Interviewer: The target is a winged helix DNA-binding domain-containing protein from Mycosphaerellaceae, possibly one domain of it: MSAASTNAQRLGIAQSTLQSANSTLTPRPTSSGIPATLQPLPPQHQVPHDPIIDIIPHPRLRFNVLRAIAAQQIDAAAISRDLRASGAMENLQGQWQRGGLVVWSSPEQLASWELSAAFVLKWSFLLQGCEDFLQATNAWRSRRGERLFPQSINSTR

The starting minibinder is: MTFEEIRKQINPEFLELVKEHPEEYKELFEELLEKLEEAGDEDDKFMIAYAKFMIKVIEKIMQ

Modelled complex:
């Protein structure tokens, strides 16, 4: 079962809905079983969007994406395409995947996720306040001896 | 290409981050570009053009 399908089950999102390009997340009273990283935010119930956004275990990134869609600052189809790209899961041969998110282990845990280079470089303005996601990403890249993404936190001092 | 045309194509907040770390971001874009060209996927043409453009922007920043 894919990372997206696993997280969708935790959120009560039907697999057929997960294939939809445009829906709102139905509020559910059973949120007590949902990990903190996946707890829905109000825009997820209010802004029509691709449900692939709902399954990302990072509230701030989900908020930034939905805010940008609602303000018409980004093309919703373009970010949906990139989030759904095969790079959300590394294939069995470990081949580089274009522009998505990669999941290495437990999909509800942020530390299991890695932002692809294409995603970081294309959508970097959506990563405002997502320093912990970049840290998780750099941890995976460091294990492979890959170049790390600089963060601006030290430059403001 | 003019400086104003460059600004219209990229987010200003990202440009500021690139200006803080120009060598590192140039190498990241060069690495991305190499992988995209090796794959040869028609769907990557926009990303290839963007990476090439950003490398030129960064080279100008570093000069």
């Amino acid at each position: 079962m894919s990372a997206a399908s696993t997280n969708a089950q935790r959120l009560g999102i039907a697999q057929s809905t997960l294939q939809s390009a445009n829906s709102t997340l139905t509020p559910r009273p059973t949120s007590s079983g949902i990990p903190a990283t996946l707890q829905p935010l109000p825009p997820q119930h209010q802004v029509p969007h691709d449900p692939i956004i709902d399954i990302i275990p990072h509230p701030r990134l989900r908020f930034n994406v939905l805010r940008a869609i609602a303000a018409q600052q980004i093309d919703a189809a373009a970010i949906s395409r990139d989030l759904r790209a095969s790079g959300a899961m590394e294939n069995l041969q470990g081949q580089w995947q274009r522009g998505g998110l990669v999941v290495w282990s437990s999909p509800e845990q942020l530390a299991s996720w890695e932002l692809s280079a294409a995603f970081v470089l294309k959508w970097s303005f959506l990563l405002q306040g997502c320093e912990d996601f970049l840290q998780a990403t750099n941890a995976w890249r460091s294990r492979r001896g890959e170049r790390l993404f600089p963060q601006s936190i030290n430059s403001t001092r | 290409m003019t400086f104003e045309e460059i600004r219209k194509q990229i987010n200003p907040e990202f440009l500021e981050l690139v200006k803080e770390h120009p060598e590192e971001y140039k190498e990241l874009f060069e690495e991305l570009l190499e992988k995209l060209e090796e794959a040869g996927d028609e769907d990557d043409k926009f990303m290839i053009a963007y990476a090439k453009f950003m490398i030129k922007v960064i080279e100008k920043i570093m000069q």

Designer: All structures and effects on binding here are computational predictions, not measurements.

Interviewer: Should the binder mutations N11W+E13K be avoided?

Designer: Not necessarily; they're predicted to be neutral. W11 rests on the target's F125 as N11 did, and position 13 stays at the fringe, near the target's Q128. The larger ring apparently adds little, so the starting design remains the reference.

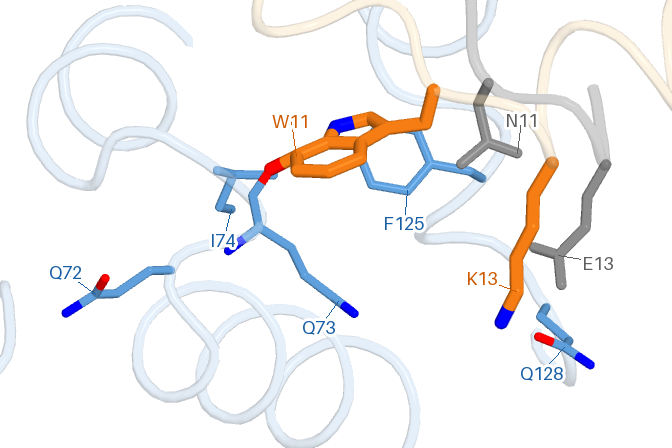
N11W+E13K near the target's F125 and Q128, with old side chains gray, new ones orange and target residues blue. Throughout, dashed lines are the polar contacts of just the one model drawn; the text follows the consensus of the predictions, so the two can differ.

Interviewer: Explain briefly how L32I changes binding.

Designer: It severely erodes predicted binding. L32 in helix 3 nestles against the target's W96, A118 and L121, while the mutant has no reliable placement. Isoleucine is just as hydrophobic but branches nearer the backbone, so shape probably matters here.

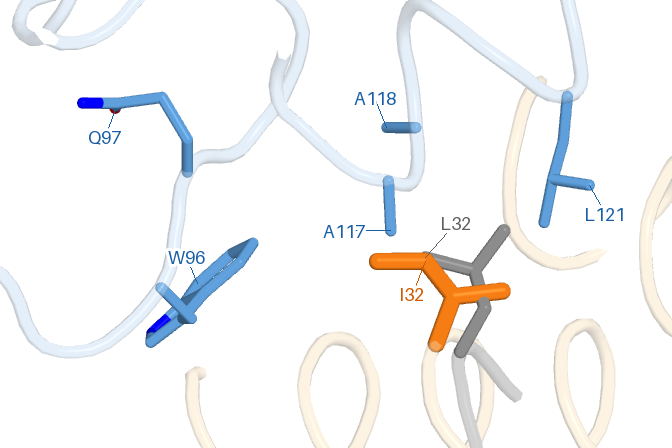
L32I with the target's W96, A118 and L121.

Interviewer: Characterise the outcome of E5D+A49L.

Designer: Essentially unchanged binding in the model. Neither position holds a contact with the target, before or after. The binder's L32 and L36 lose touch with the target's W96 at no evident net cost. The reference stays.

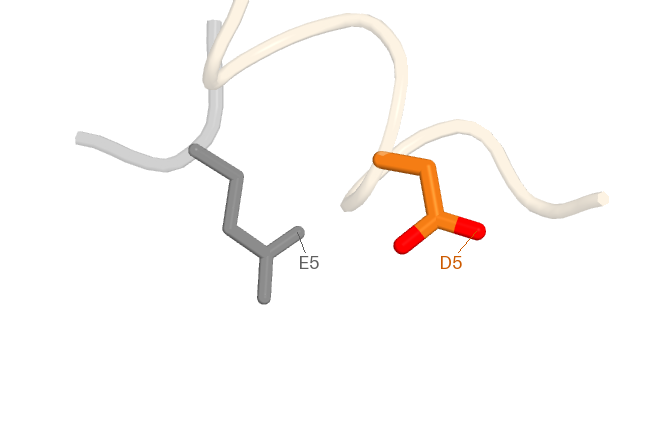
E5D, with the old binder overlaid on the new pose and no target residue nearby.

Interviewer: What's L28H+D44E likely to do?

Designer: Likely diminish binding sharply, with no trustworthy pose. L28 lay against the target's R147 and F149, and D44 formed a salt bridge with its R98. Histidine is more polar than leucine and glutamate longer than aspartate; either could be responsible.

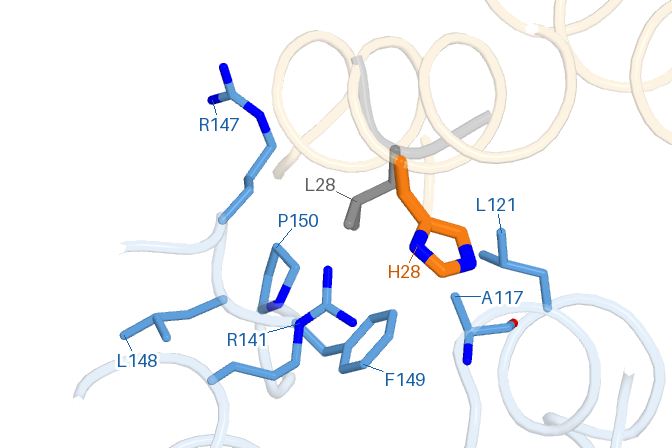
L28H overlaid on the earlier pose, near the target's R147 and F149.

Interviewer: Should L33A+K45A be avoided?

Designer: Not necessarily; predicted binding hardly moves. Neither position engages the target, which may explain why trimming them is tolerated. The binder's L17 picks up the target's Q151, but the reference stands.

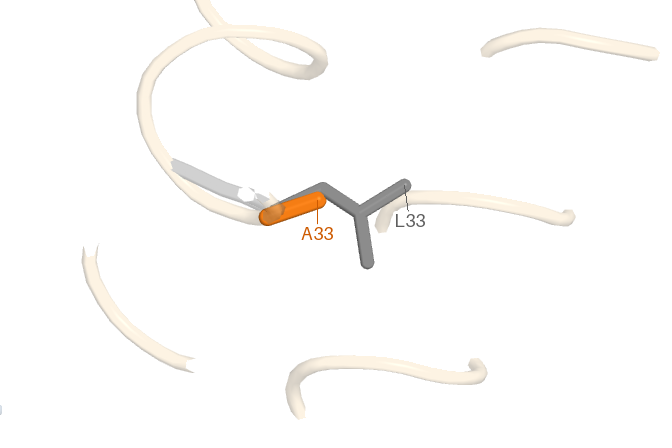
L33A, with no target residue close enough to draw.

Interviewer: How does F29V+D44Q change binding?

Designer: It badly erodes predicted binding, leaving the pose uncertain. F29 leaned on the target's L121, and valine has less reach. Glutamine lacks the charge that paired D44 with the target's R98. I can't separate the two effects.

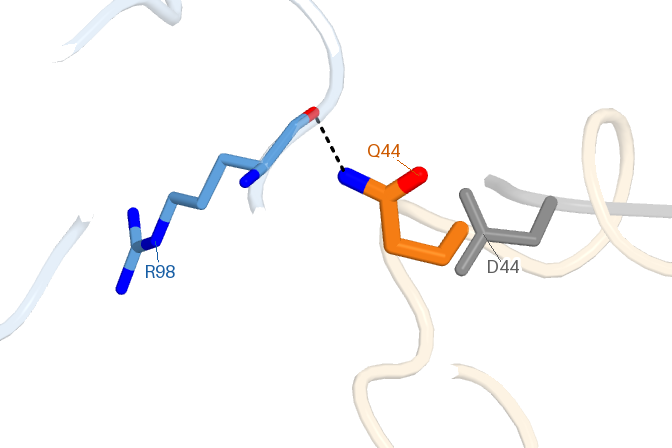
D44Q beside the target's R98.

Interviewer: Characterise D44L on its own.

Designer: Impaired binding, by prediction. Leucine in helix 4 still lies against the target's R98, but the salt bridge is gone. That suggests the negative charge contributes something that hydrophobic contact can't replace in this pose.

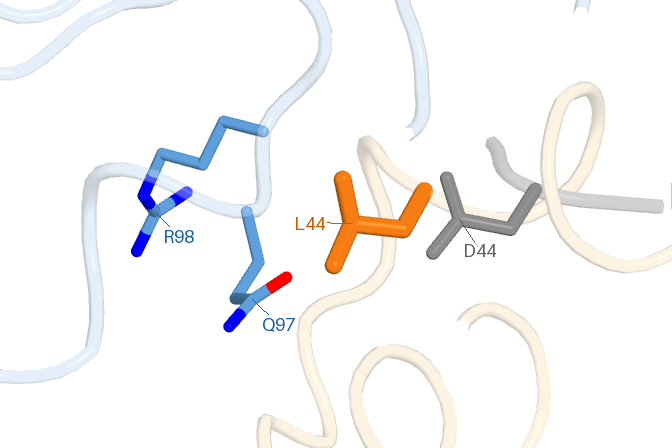
D44L with the target's Q97 and R98.

Interviewer: What's E5D alone likely to do?

Designer: Likely enhance binding, and this candidate becomes the reference. Neither glutamate nor aspartate at this helix 1 position keeps a target contact, so contacts don't explain the gain. It wasn't apparent when A49L came along too.

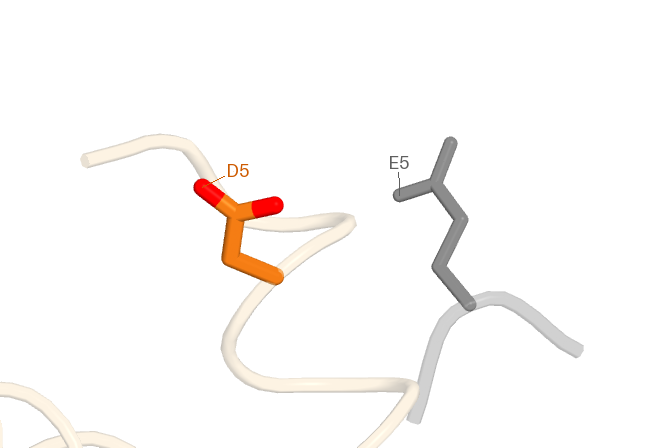
E5D, with the old binder overlaid on the new pose and no target residue in range.

Interviewer: Should L36I+Y50K be avoided?

Designer: Yes, predicted binding drops steeply, and no dependable pose emerges. L36 touched the target's W96, while Y50 sat on its L121 and hydrogen-bonded to that residue's backbone. Reshaping the leucine or swapping the ring for a flexible, charged chain could each loosen the fit.

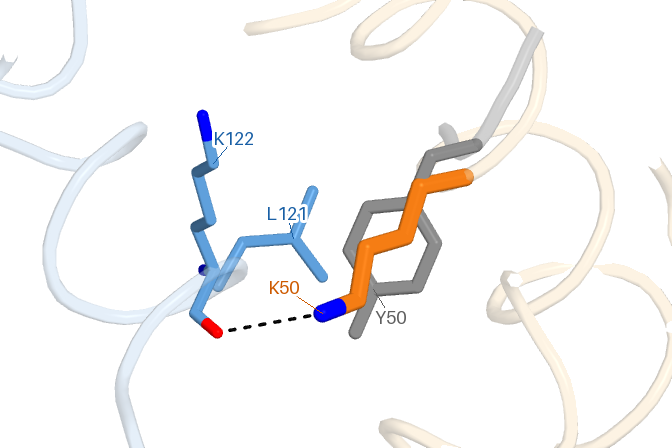
Y50K near the target's L121 and K122.

Interviewer: Explain how L17F+L36I changes binding.

Designer: It greatly erodes modelled binding. F17 makes fuller contact with the target's S152 than leucine did, but I36 leaves its W96, and the binder's D44 loses the salt bridge to R98. Both candidates containing L36I fare badly, which casts suspicion on it without isolating it.

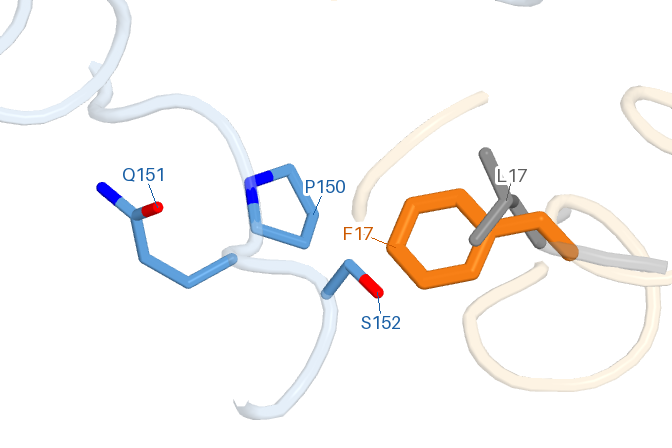
L17F beside the target's P150, Q151 and S152.

Interviewer: Characterise the outcome of Q9I+D44Y.

Designer: Impaired binding is predicted. Q9 hydrogen-bonded to the backbone of the target's K122; isoleucine's side chain can't, and only grazes that residue. Y44 merely brushes the target's R98, and the binder's D41 loses its salt bridge there too. Lost polar pairing is a plausible cause.

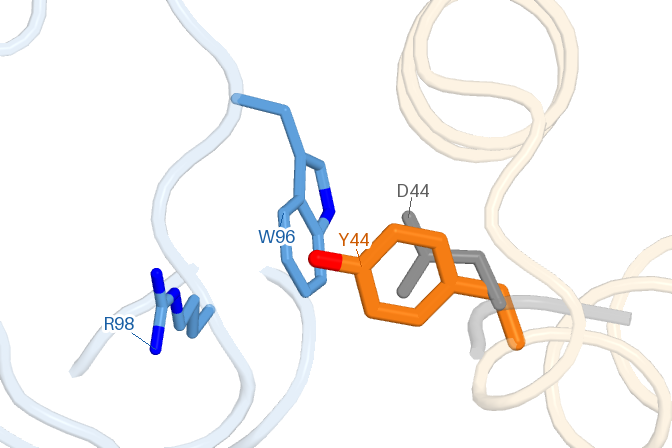
D44Y with the target's W96 and R98.

Interviewer: What's L36N+D43E likely to do?

Designer: Likely diminish binding. Polar N36 only skims the target's W96 and Q97. E43 gains salt bridges to the target's R81 and K122, though close to its like-charged D82, and the binder's E20 and H21 gain hydrogen bonds to the target's backbone. Extra contacts don't guarantee a better candidate; perhaps lost hydrophobic contact or repulsion outweighs them.

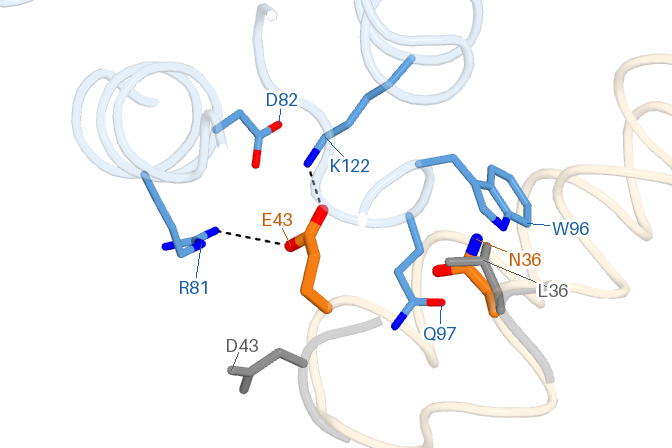
L36N+D43E near the target's R81, D82, W96 and K122, with the old binder overlaid on the new pose.

Interviewer: Should Y25Q+F29Q be avoided?

Designer: Yes, computed binding falls heavily, with no credible placement. Both rings covered the target's L121, and Y25 also met its P150. Glutamines are probably poor partners for that nonpolar surface.

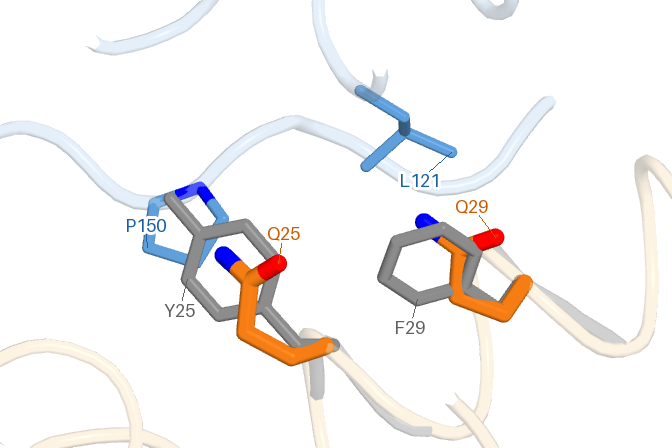
Y25Q+F29Q overlaid on the earlier pose, with the target's L121 and P150.

Interviewer: How does L28V+L32Y change binding?

Designer: It strongly erodes predicted binding, and the pose is again unresolved. Valine may fall short of the target's R147 and F149, while tyrosine may crowd its A118 and L121. Every candidate replacing either leucine has fared very poorly.

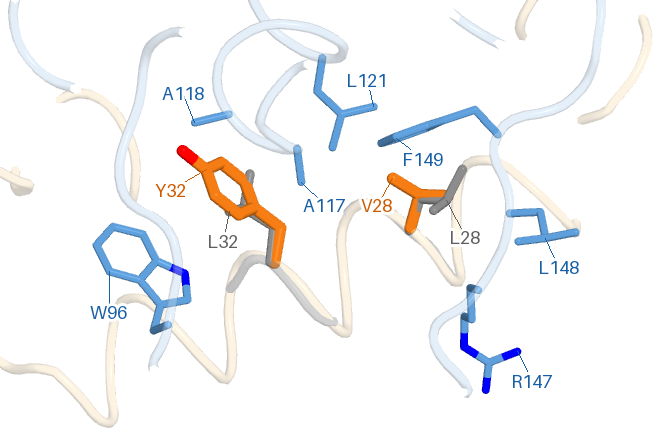
L28V+L32Y overlaid on the earlier pose, near the target's A118, L121, R147 and F149.

Interviewer: Characterise E31R+L36A.

Designer: Severely impaired binding in the prediction, without a convincing pose. E31 formed a salt bridge with the target's R141, so arginine would set positive against positive. Alanine also removes most of the side chain that met the target's W96. Either could hurt.

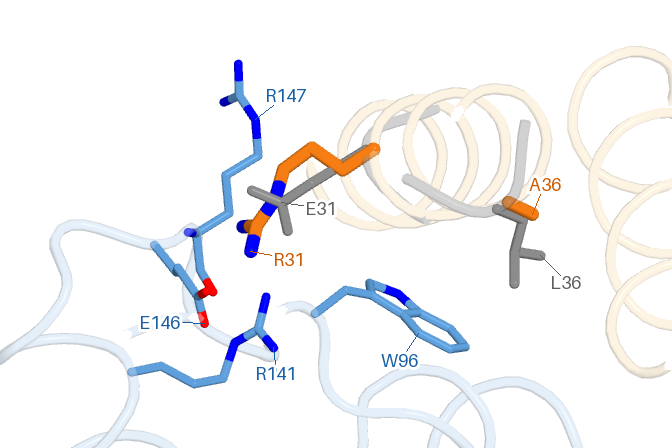
E31R+L36A overlaid on the earlier pose, with the target's W96 and R141.

Interviewer: What's F14L+F29A likely to do?

Designer: Likely enhance binding, making this the new reference. The pose shifts: F14 lay on the target's S124, whereas L14 meets its K122 and F125. A29 still reaches the target's L121, so a ring isn't essential there. The binder's E13 and L17 settle on the target's F125 and S124, while H21 and Y25 leave its P150. Reseating helix 2 may explain the gain, but neither mutation earns sole credit.

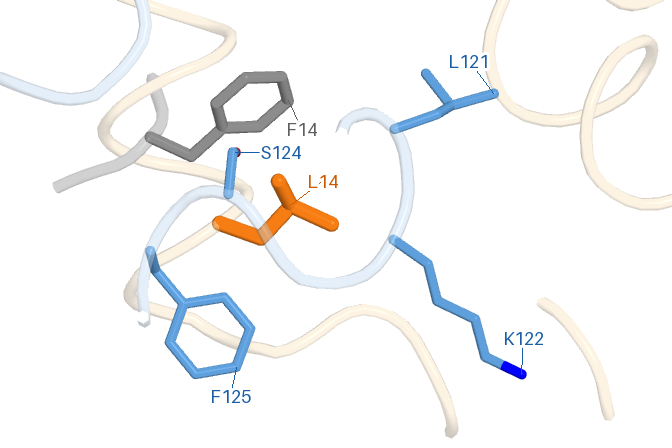
F14L among the target's L121, K122, S124 and F125.

Interviewer: Should L17I be avoided?

Designer: Yes, predicted binding drops sharply. In the shifted pose, L17 sits between the target's S124 and F125 and its loop from N154 to T156. Isoleucine keeps only F125, and the binder's H21 loses its hold on that loop. As at position 32, the branching pattern seems to matter.

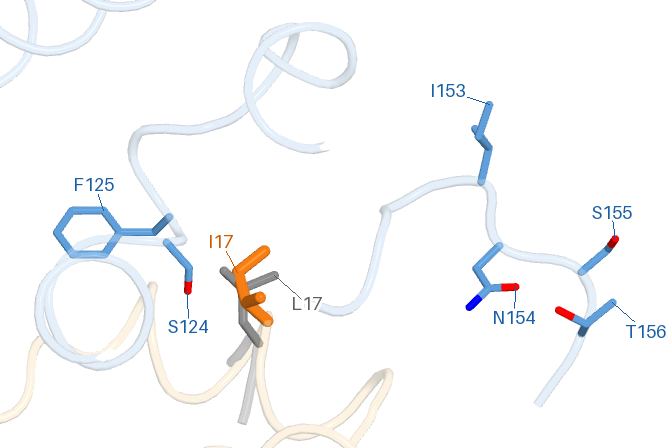
L17I with the target's S124, F125 and N154 to T156.

Interviewer: Explain how Q9E+A29F changes binding.

Designer: It boosts predicted binding and becomes the reference. Q9 had no lasting contact in the shifted pose, but E9 forms salt bridges with the target's R81 and K122, despite its D82 nearby. The restored F29 rests on the target's L121, and the binder's Y25 returns there too. Charge pairing and fuller hydrophobic coverage may both contribute.

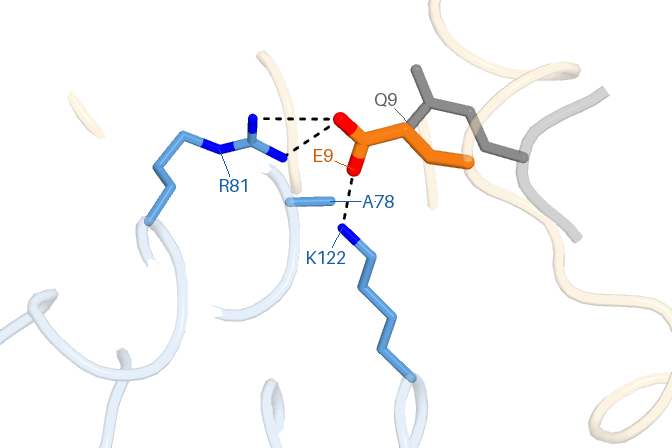
Q9E with the target's A78, R81 and K122.

Interviewer: Which design comes out best overall?

Designer: That last candidate, which differs from the start by E5D+Q9E+F14L. Its predicted binding is far better, and its interface is modelled with confidence.

Its sequence is: MTFEDIRKEINPELLELVKEHPEEYKELFEELLEKLEEAGDEDDKFMIAYAKFMIKVIEKIMQ

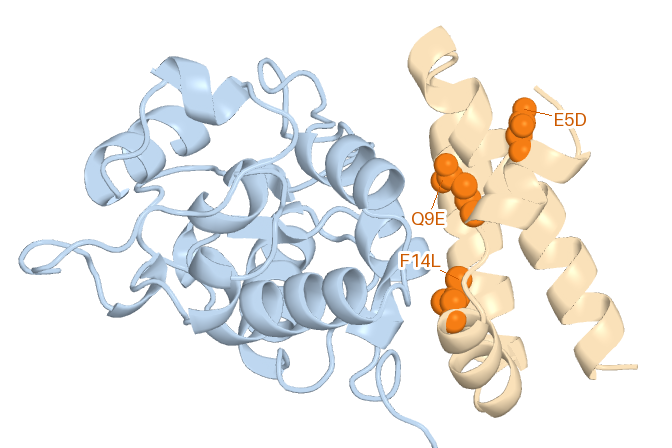
The final complex, with the target pale blue, the binder pale orange and side chains that differ from the start as orange spheres.

Interviewer: What does this target want from a binder?

Designer: The predictions favor a hydrophobic helix 3 face, with the binder's Y25, L28, F29, L32 and L36 covering the target's W96, A118, L121 and F149. On helix 2, they favor leucines at 14 and 17 against the target's F125, with L17 and the neighbouring H21 also engaging the target's loop from S152 to T156.

Around that core, they favor acidic binder residues facing basic target ones: E9 with R81 and K122, E27 with R147, E31 with R141, and D41 with R98. D44 is worth keeping because every candidate replacing it fared worse, although it makes no steady contact in the final pose. D5 is favored for reasons the contacts don't reveal.

The clearest predicted changes to avoid are isoleucine at binder positions 17 and 32. Paired mutations also caution against replacing L28, L36 or Y50, making 25 and 29 both polar, or reversing the charge at 31.